On the Vibrio protein RstB2, a patch of mostly nonpolar side chains runs across several strands, their neighbouring loops and a helix near the end of the chain, with a lysine at one edge. Our 79-residue minibinder covers this surface with its first and third helices. All the structures and binding effects here are predicted by computation, and none has been measured.

Target: MKYVLFGGFESADISSKNGKAYEMGHISVGVAPRSWSNATGSGKGYGYEAKKMDIVKSEALSKKMDNTPFPVLAEVSIEPHPEDPTQNVIVDFEVISSVFDVVQKAKSN

Starting binder: SEDFPEKVFKLLKKMIGKYIDKILEAGKNVDEPSAREELLKIIRSFVREEASDESEEVIEELIALMMMILLSALSNLFN

Modelled complex:
Amino acid sequence: MKYVLFGGFESADISSKNGKAYEMGHISVGVAPRSWSNATGSGKGYGYEAKKMDIVKSEALSKKMDNTPFPVLAEVSIEPHPEDPTQNVIVDFEVISSVFDVVQKAKSN
Amino acid sequence: SEDFPEKVFKLLKKMIGKYIDKILEAGKNVDEPSAREELLKIIRSFVREEASDESEEVIEELIALMMMILLSALSNLFN
Repeated sequence: MKYVLFGGFESADISSKNGKAYEMGHISVGVAPRSWSNATGSGKGYGYEAKKMDIVKSEALSKKMDNTPFPVLAEVSIEPHPEDPTQNVIVDFEVISSVFDVVQKAKSN
Repeated sequence: SEDFPEKVFKLLKKMIGKYIDKILEAGKNVDEPSAREELLKIIRSFVREEASDESEEVIEELIALMMMILLSALSNLFN
């Protein structure tokens, strides 16, 4: 699936409950808000928003994010979380285009 | 055949190529309402010219996502 990616965040800490290290993170993804309707009510989505989509932190993904000139258009790979399969996570992305590449090309012309 | 995000990026690239000086000048003050209004004016005019065959709903979606991307990029560039 192709998305606009606006940025990312990652953190590492130690759980106060069990003393074990854990890692967290997300990528902000441009999505259209969903519209819905049922027998008793409805909702209407307008425009676009940045939605945080969780990641499973890895050295490879951290390095990729560090080298990504957000905002970008990217092909995004989403999978069920290995420890909680009810949660979908971004496991990888491939940059197709960046706004900064376009700006640099336009300035040099 | 094109996904909507890909279509938006294609339009955004074309607009930046055409109006780079105006976009960068406004972008220096991207957090100011007057600069954002100027950028929105550029986007609206361009989308209505380039995508005149699209419905008003699609035109508004194009403008919204292009504005989000452009503001993010300019904020990162100048801040």

Each variant is made from the parent, meaning the best design so far, and compared with it. Mutations are always in the binder.

Problem: In helix 1, E6 forms a salt bridge with target K2, while F9 nestles among target V4, V72, L73 and S97 to V99. Would E6K with F9L hurt the binder's grip?

Solution: Yes, predicted binding weakens sharply. No reliable pose emerges, but placing like charges together and shrinking a well-packed side chain could both contribute.

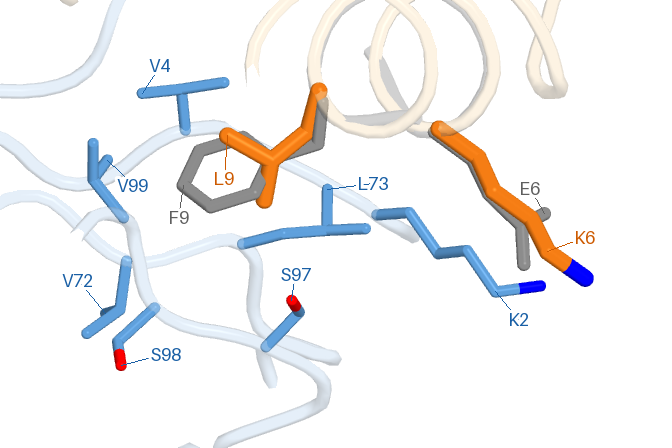
E6K and F9L near target K2, V4 and L73, with old side chains gray, new ones orange and target residues blue. These views use one predicted model apiece and draw its polar contacts as dashes; the text goes by what most predictions agree on, which may be fewer bonds.

Problem: Like F9, I69 in helix 3 touches target V4, and it also meets target F6 and P71. Is the F9H, I69V variant a stronger binder?

Solution: No, it is predicted to be far weaker. H9 hydrogen-bonds to target S97, but both new residues lose target V4. The polar bond probably cannot repay the lost hydrophobic packing.

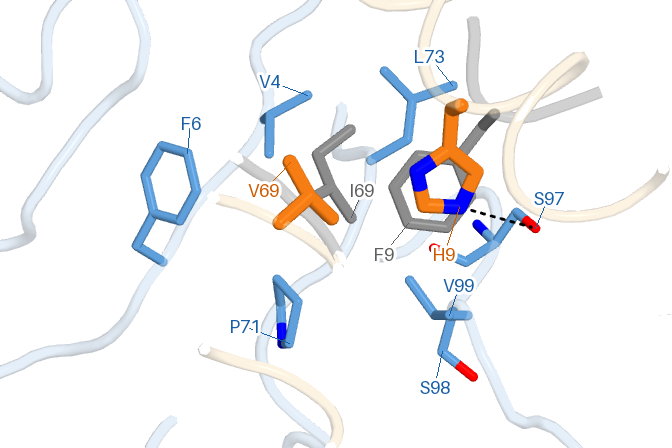
F9H and I69V beside target V4, F6, P71 and S97.

Problem: D3, in the binder's opening loop, rests against target K2, and E61 in helix 3 grazes target Y48. Does D3I with E61Y give better affinity than the parent has?

Solution: No, computed affinity is much poorer. Y61 lies against target A32, G47 and Y48, but I3 makes no lasting contact and binder F4 loses target Y48. Removing an acid near the target's lysine may be part of the cost.

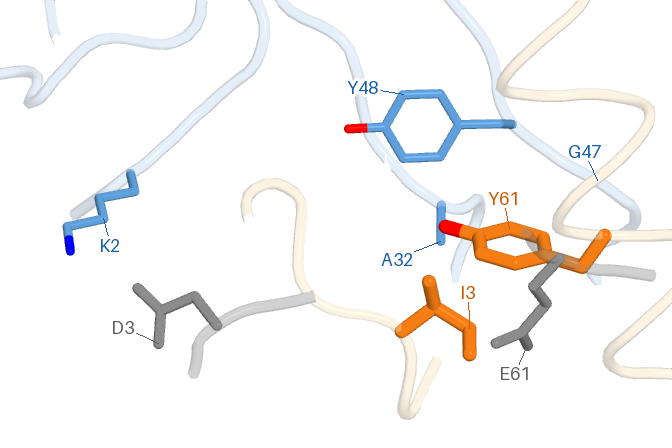
D3I and E61Y with target K2, A32, G47 and Y48.

Problem: E6 pairs with target K2, and S72 in helix 3 sits on target F6 and P71. If we make E6Q and S72K, do we lose affinity?

Solution: Yes, predicted affinity falls steeply. Q6 trades the salt bridge for a hydrogen bond, and K72 loses target F6. A long, charged lysine plausibly fits that nonpolar spot badly, though either mutation could be responsible.

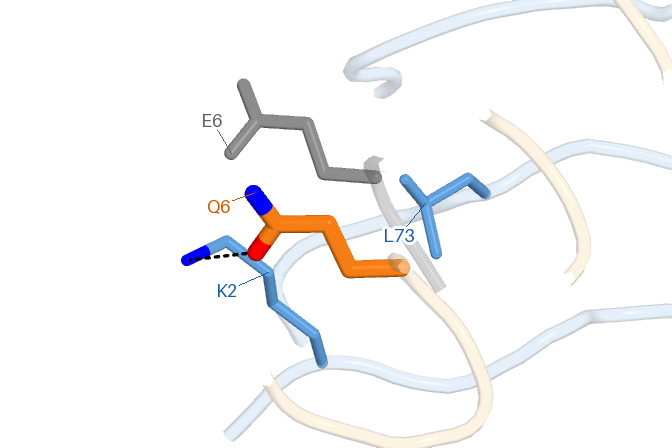
E6Q beside target K2 and L73.

Problem: In helix 3, A64 meets target G47, and I69 covers target V4, F6 and P71. What are A64M and I69M likely to do to binding?

Solution: They are expected to diminish it greatly. M64 only brushes target Y48, and M69 loses target P71. Both remain hydrophobic, which suggests that shape matters here too.

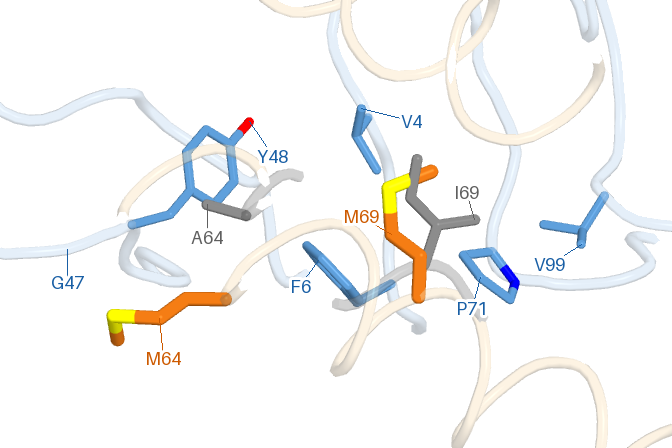
A64M and I69M with target V4, F6, G47, Y48 and P71.

Problem: P5 in helix 1 touches target K2 and Y3, next to the E6 salt bridge. Does binding rise after P5D and E6D?

Solution: No, modelled binding falls a long way. D5 hydrogen-bonds to target Y48 and the backbone of target V4, but D6 makes no salt bridge. Aspartate keeps glutamate's charge while being one carbon shorter, so it may lack the reach.

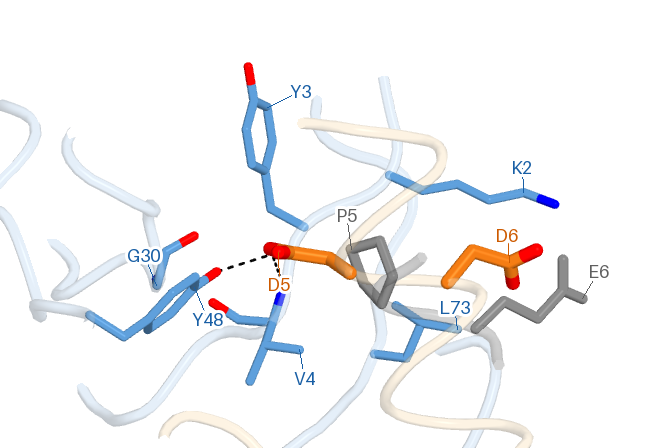
P5D and E6D near target K2, Y3, V4 and Y48.

Problem: L12 in helix 1 skims target V99, and M68 in helix 3 lies across target F6, Y48 and E49. Would L12P with M68D loosen the binder's hold?

Solution: Yes, severely, according to the prediction. There is no dependable pose to inspect, but proline tends to break helices, and aspartate seems ill suited to two aromatic rings and another acid.

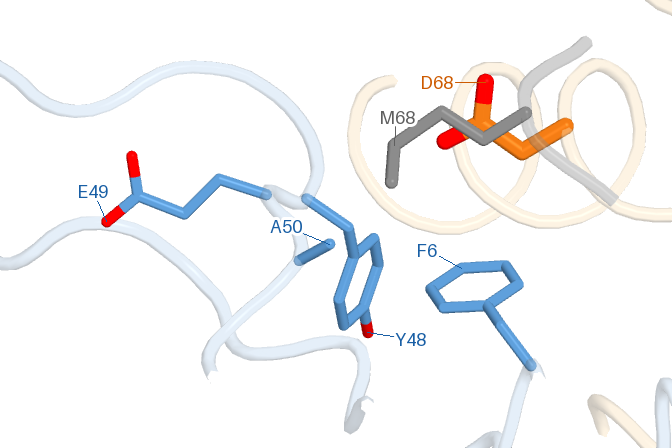
M68D beside target F6, Y48, E49 and A50.

Problem: F9 occupies the hollow around target V4 and L73, while L65 in helix 3 contacts target V4 and Y48. Is the F9K, L65A variant a stronger binder?

Solution: No, it is predicted to be much weaker, and its placement is uncertain. Burying a charge while trimming a leucine would probably undermine the hydrophobic core of the interface.

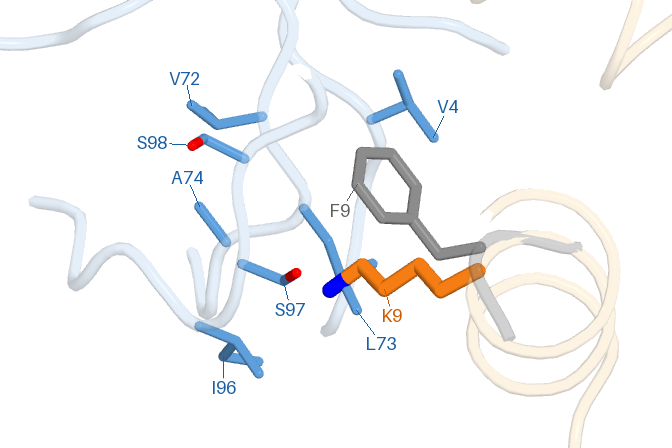
F9K, laid onto the parent's pose, among target V4, V72, L73 and S97.

Problem: F4 in helix 1 leans on target Y48, and L77 in helix 3 on target F100. Does F4A with L77F improve on the parent's affinity?

Solution: No, computed affinity is poorer. F77 still meets target F100, but A4 has no stable partner, probably because a methyl group cannot reach as far as a ring.

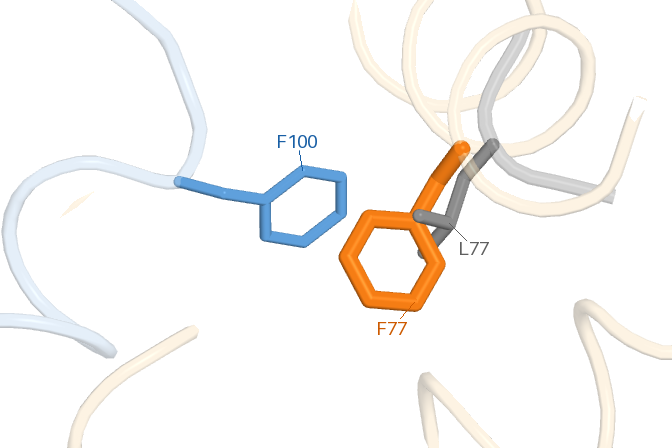
L77F beside target F100.

Problem: K13 in helix 1 hydrogen-bonds to target S97 and touches target V102, while L77 meets target F100. If we make K13R and L77R, do we lose affinity?

Solution: No, predicted affinity is about the same, and the parent stays. R13 bonds to the backbone of target S98 and V99 and forms a salt bridge with target D101, while R77 keeps target F100. Contacts lost along the target's helix may offset the gains.

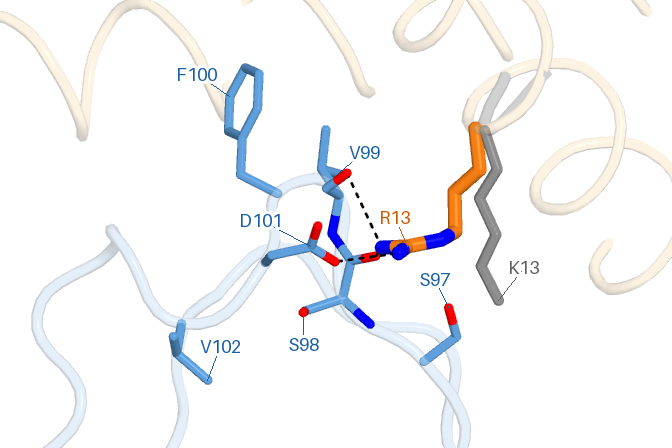
K13R with target S97, S98, V99 and D101.

Problem: F9 reaches from target V4 to V99, and L77 rests on target F100. What are F9I and L77I likely to do to binding?

Solution: They are expected to diminish it. I77 keeps its partner, but I9 holds only target V4 and L73. Isoleucine apparently fills less of the hollow than the broad phenyl ring does.

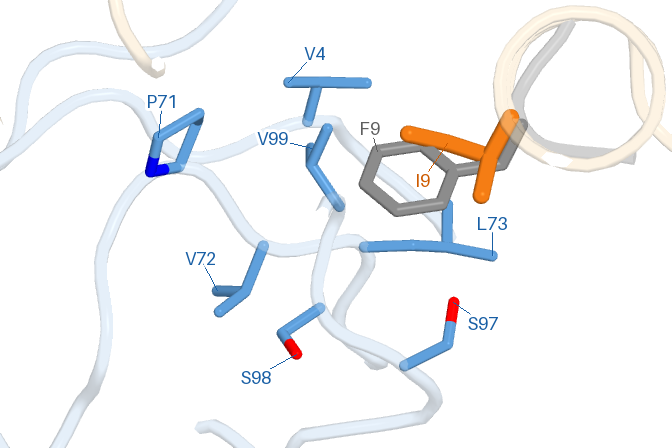
F9I among target V4, V72, L73 and V99.

Problem: L12 lightly touches target V99, and A73 in helix 3 tucks against target P71 and V99. Does binding rise after L12F and A73G?

Solution: No, modelled binding falls. F12 settles onto target V99, but G73 only grazes target P71 and F100. Glycine removes a packing methyl group and may also loosen the helix.

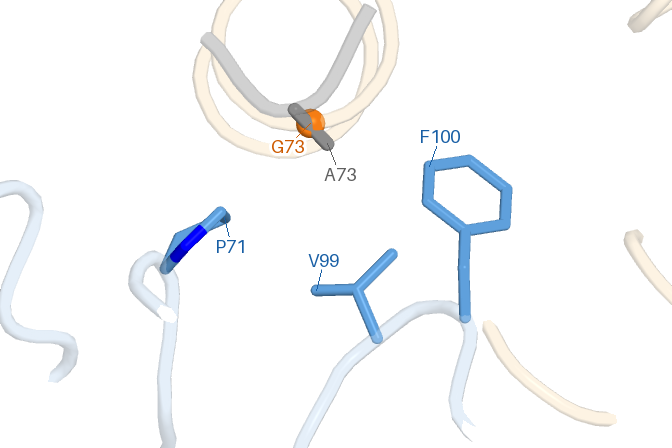
A73G near target P71, V99 and F100.

Problem: E61 makes only glancing contact with target Y48, and A64 sits on target G47. Would E61R with A64S hurt the binder's grip?

Solution: No, it is predicted to improve it, and this variant becomes the parent. R61 lies along target G47 and Y48, while S64 keeps target G47 and hydrogen-bonds to the backbone of target Y48. Loops often leave backbone groups free for a small hydroxyl to reach, although the gain could come from either mutation.

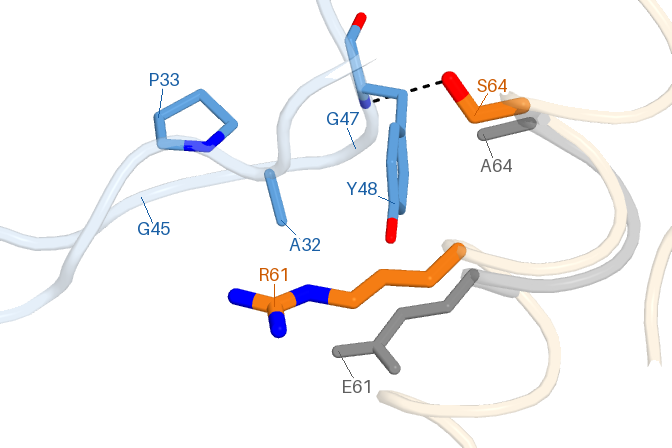
E61R and A64S with target A32, P33, G47 and Y48.

Problem: R61 now contacts target G47 and Y48, and A73 still meets target P71 and V99. Is the R61F, A73Y variant a stronger binder?

Solution: No, it is predicted to be weaker. F61 keeps the same partners and Y73 adds target V103, but binder N76 loses its hydrogen bond to the backbone of target F70. The bulky tyrosine may nudge helix 3 out of place.

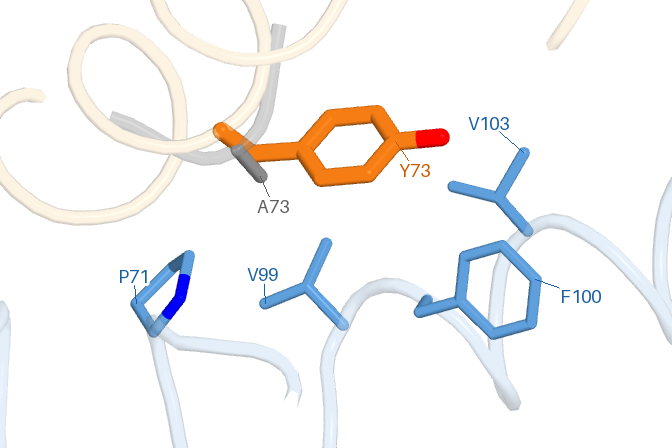
A73Y beside target P71, V99, F100 and V103.

Problem: S64 bonds to the backbone of target Y48, and L65 presses against target V4 and Y48. Does S64D with L65N give better affinity than the parent has?

Solution: No, computed affinity is far poorer. D64 loses steady contact, and N65 takes over bonding to that backbone but gives up target V4. Aspartate cannot normally donate a hydrogen bond as serine does, and asparagine probably covers the valine poorly.

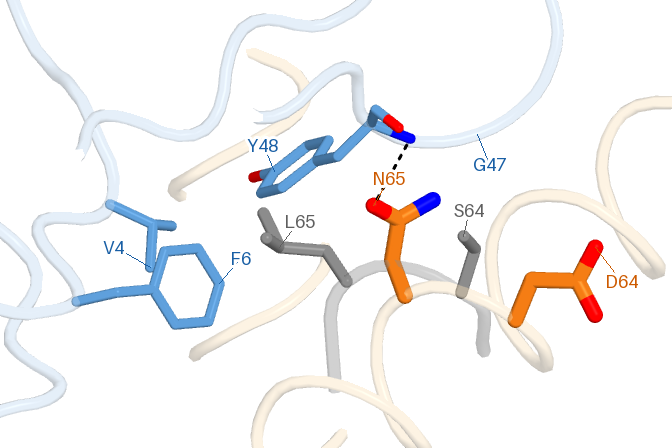
S64D and L65N near target V4, F6, G47 and Y48.

Problem: E6 pairs with target K2, and L65 spans target V4 and Y48. If we make E6K and L65H, do we lose affinity?

Solution: Yes, predicted affinity drops heavily. K6 merely brushes target L73, and H65 retains only target Y48. Losing both the salt bridge and the valine contact is a likely explanation.

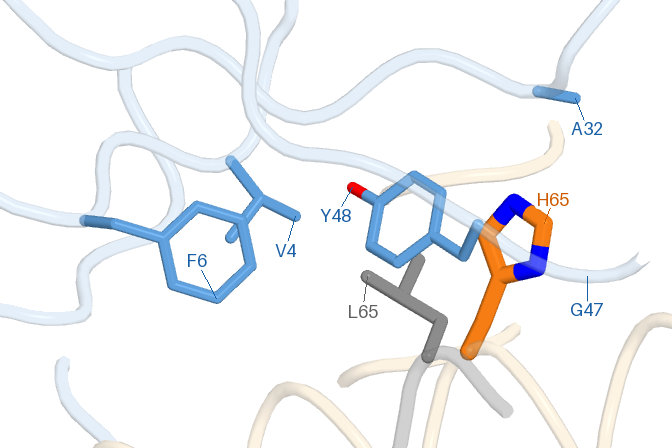
L65H with target V4, F6 and Y48.

Problem: F4 touches target Y48, and S72 sits on target F6 and P71. What are F4I and S72T likely to do to binding?

Solution: They are expected to enhance it, and both are kept. I4 and T72 have the same partners as before, while binder R61 gains target A32 and a few contacts near the binder's N-terminus disappear. The contacts don't clearly explain the improvement, though threonine's extra methyl may fit the nonpolar surface more snugly.

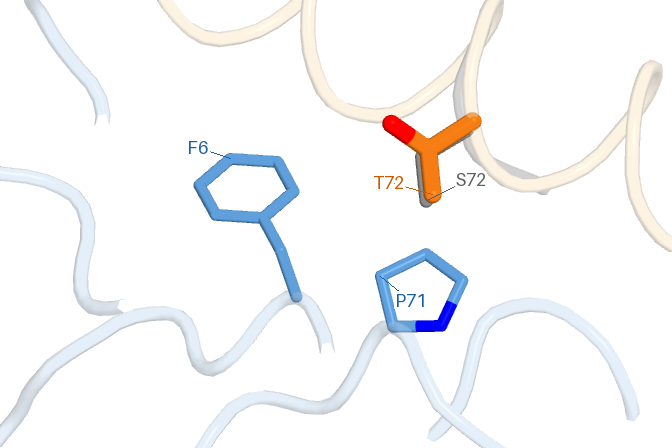
S72T beside target F6 and P71.

That variant is the best design overall. It carries F4I, E61R, A64S and S72T, has a confidently modelled interface, and is predicted to bind far better than the starting binder.

Final binder: SEDIPEKVFKLLKKMIGKYIDKILEAGKNVDEPSAREELLKIIRSFVREEASDESEEVIERLISLMMMILLTALSNLFN

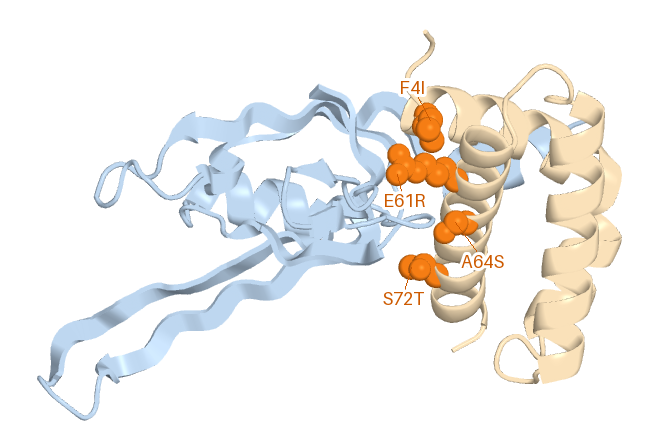
The final complex, with the target pale blue, the binder pale orange and the side chains that differ from the start as orange spheres.

So what does RstB2 want from a binder? The predictions favor a closely fitted hydrophobic centre: phenylalanine at binder position 9, with L65, M68 and I69 covering the area around target V4, F6, Y48 and P71. At the edge they favor glutamate at 6, which has both the charge and the length to pair with target K2. Because the mutations come in pairs, these preferences for single positions are inferences.

Around that centre, the favored combination has arginine at 61 and serine at 64 against the target's G47 and Y48 loop, isoleucine at 4, and compact threonine and alanine at 72 and 73. Positions 13 and 77 appear more forgiving, since they accept arginine together. The predictions argue against polar or charged replacements in the hydrophobic centre, losing the salt bridge at 6, methionine or aspartate at 64, and proline or glycine in the middle of the binding helices.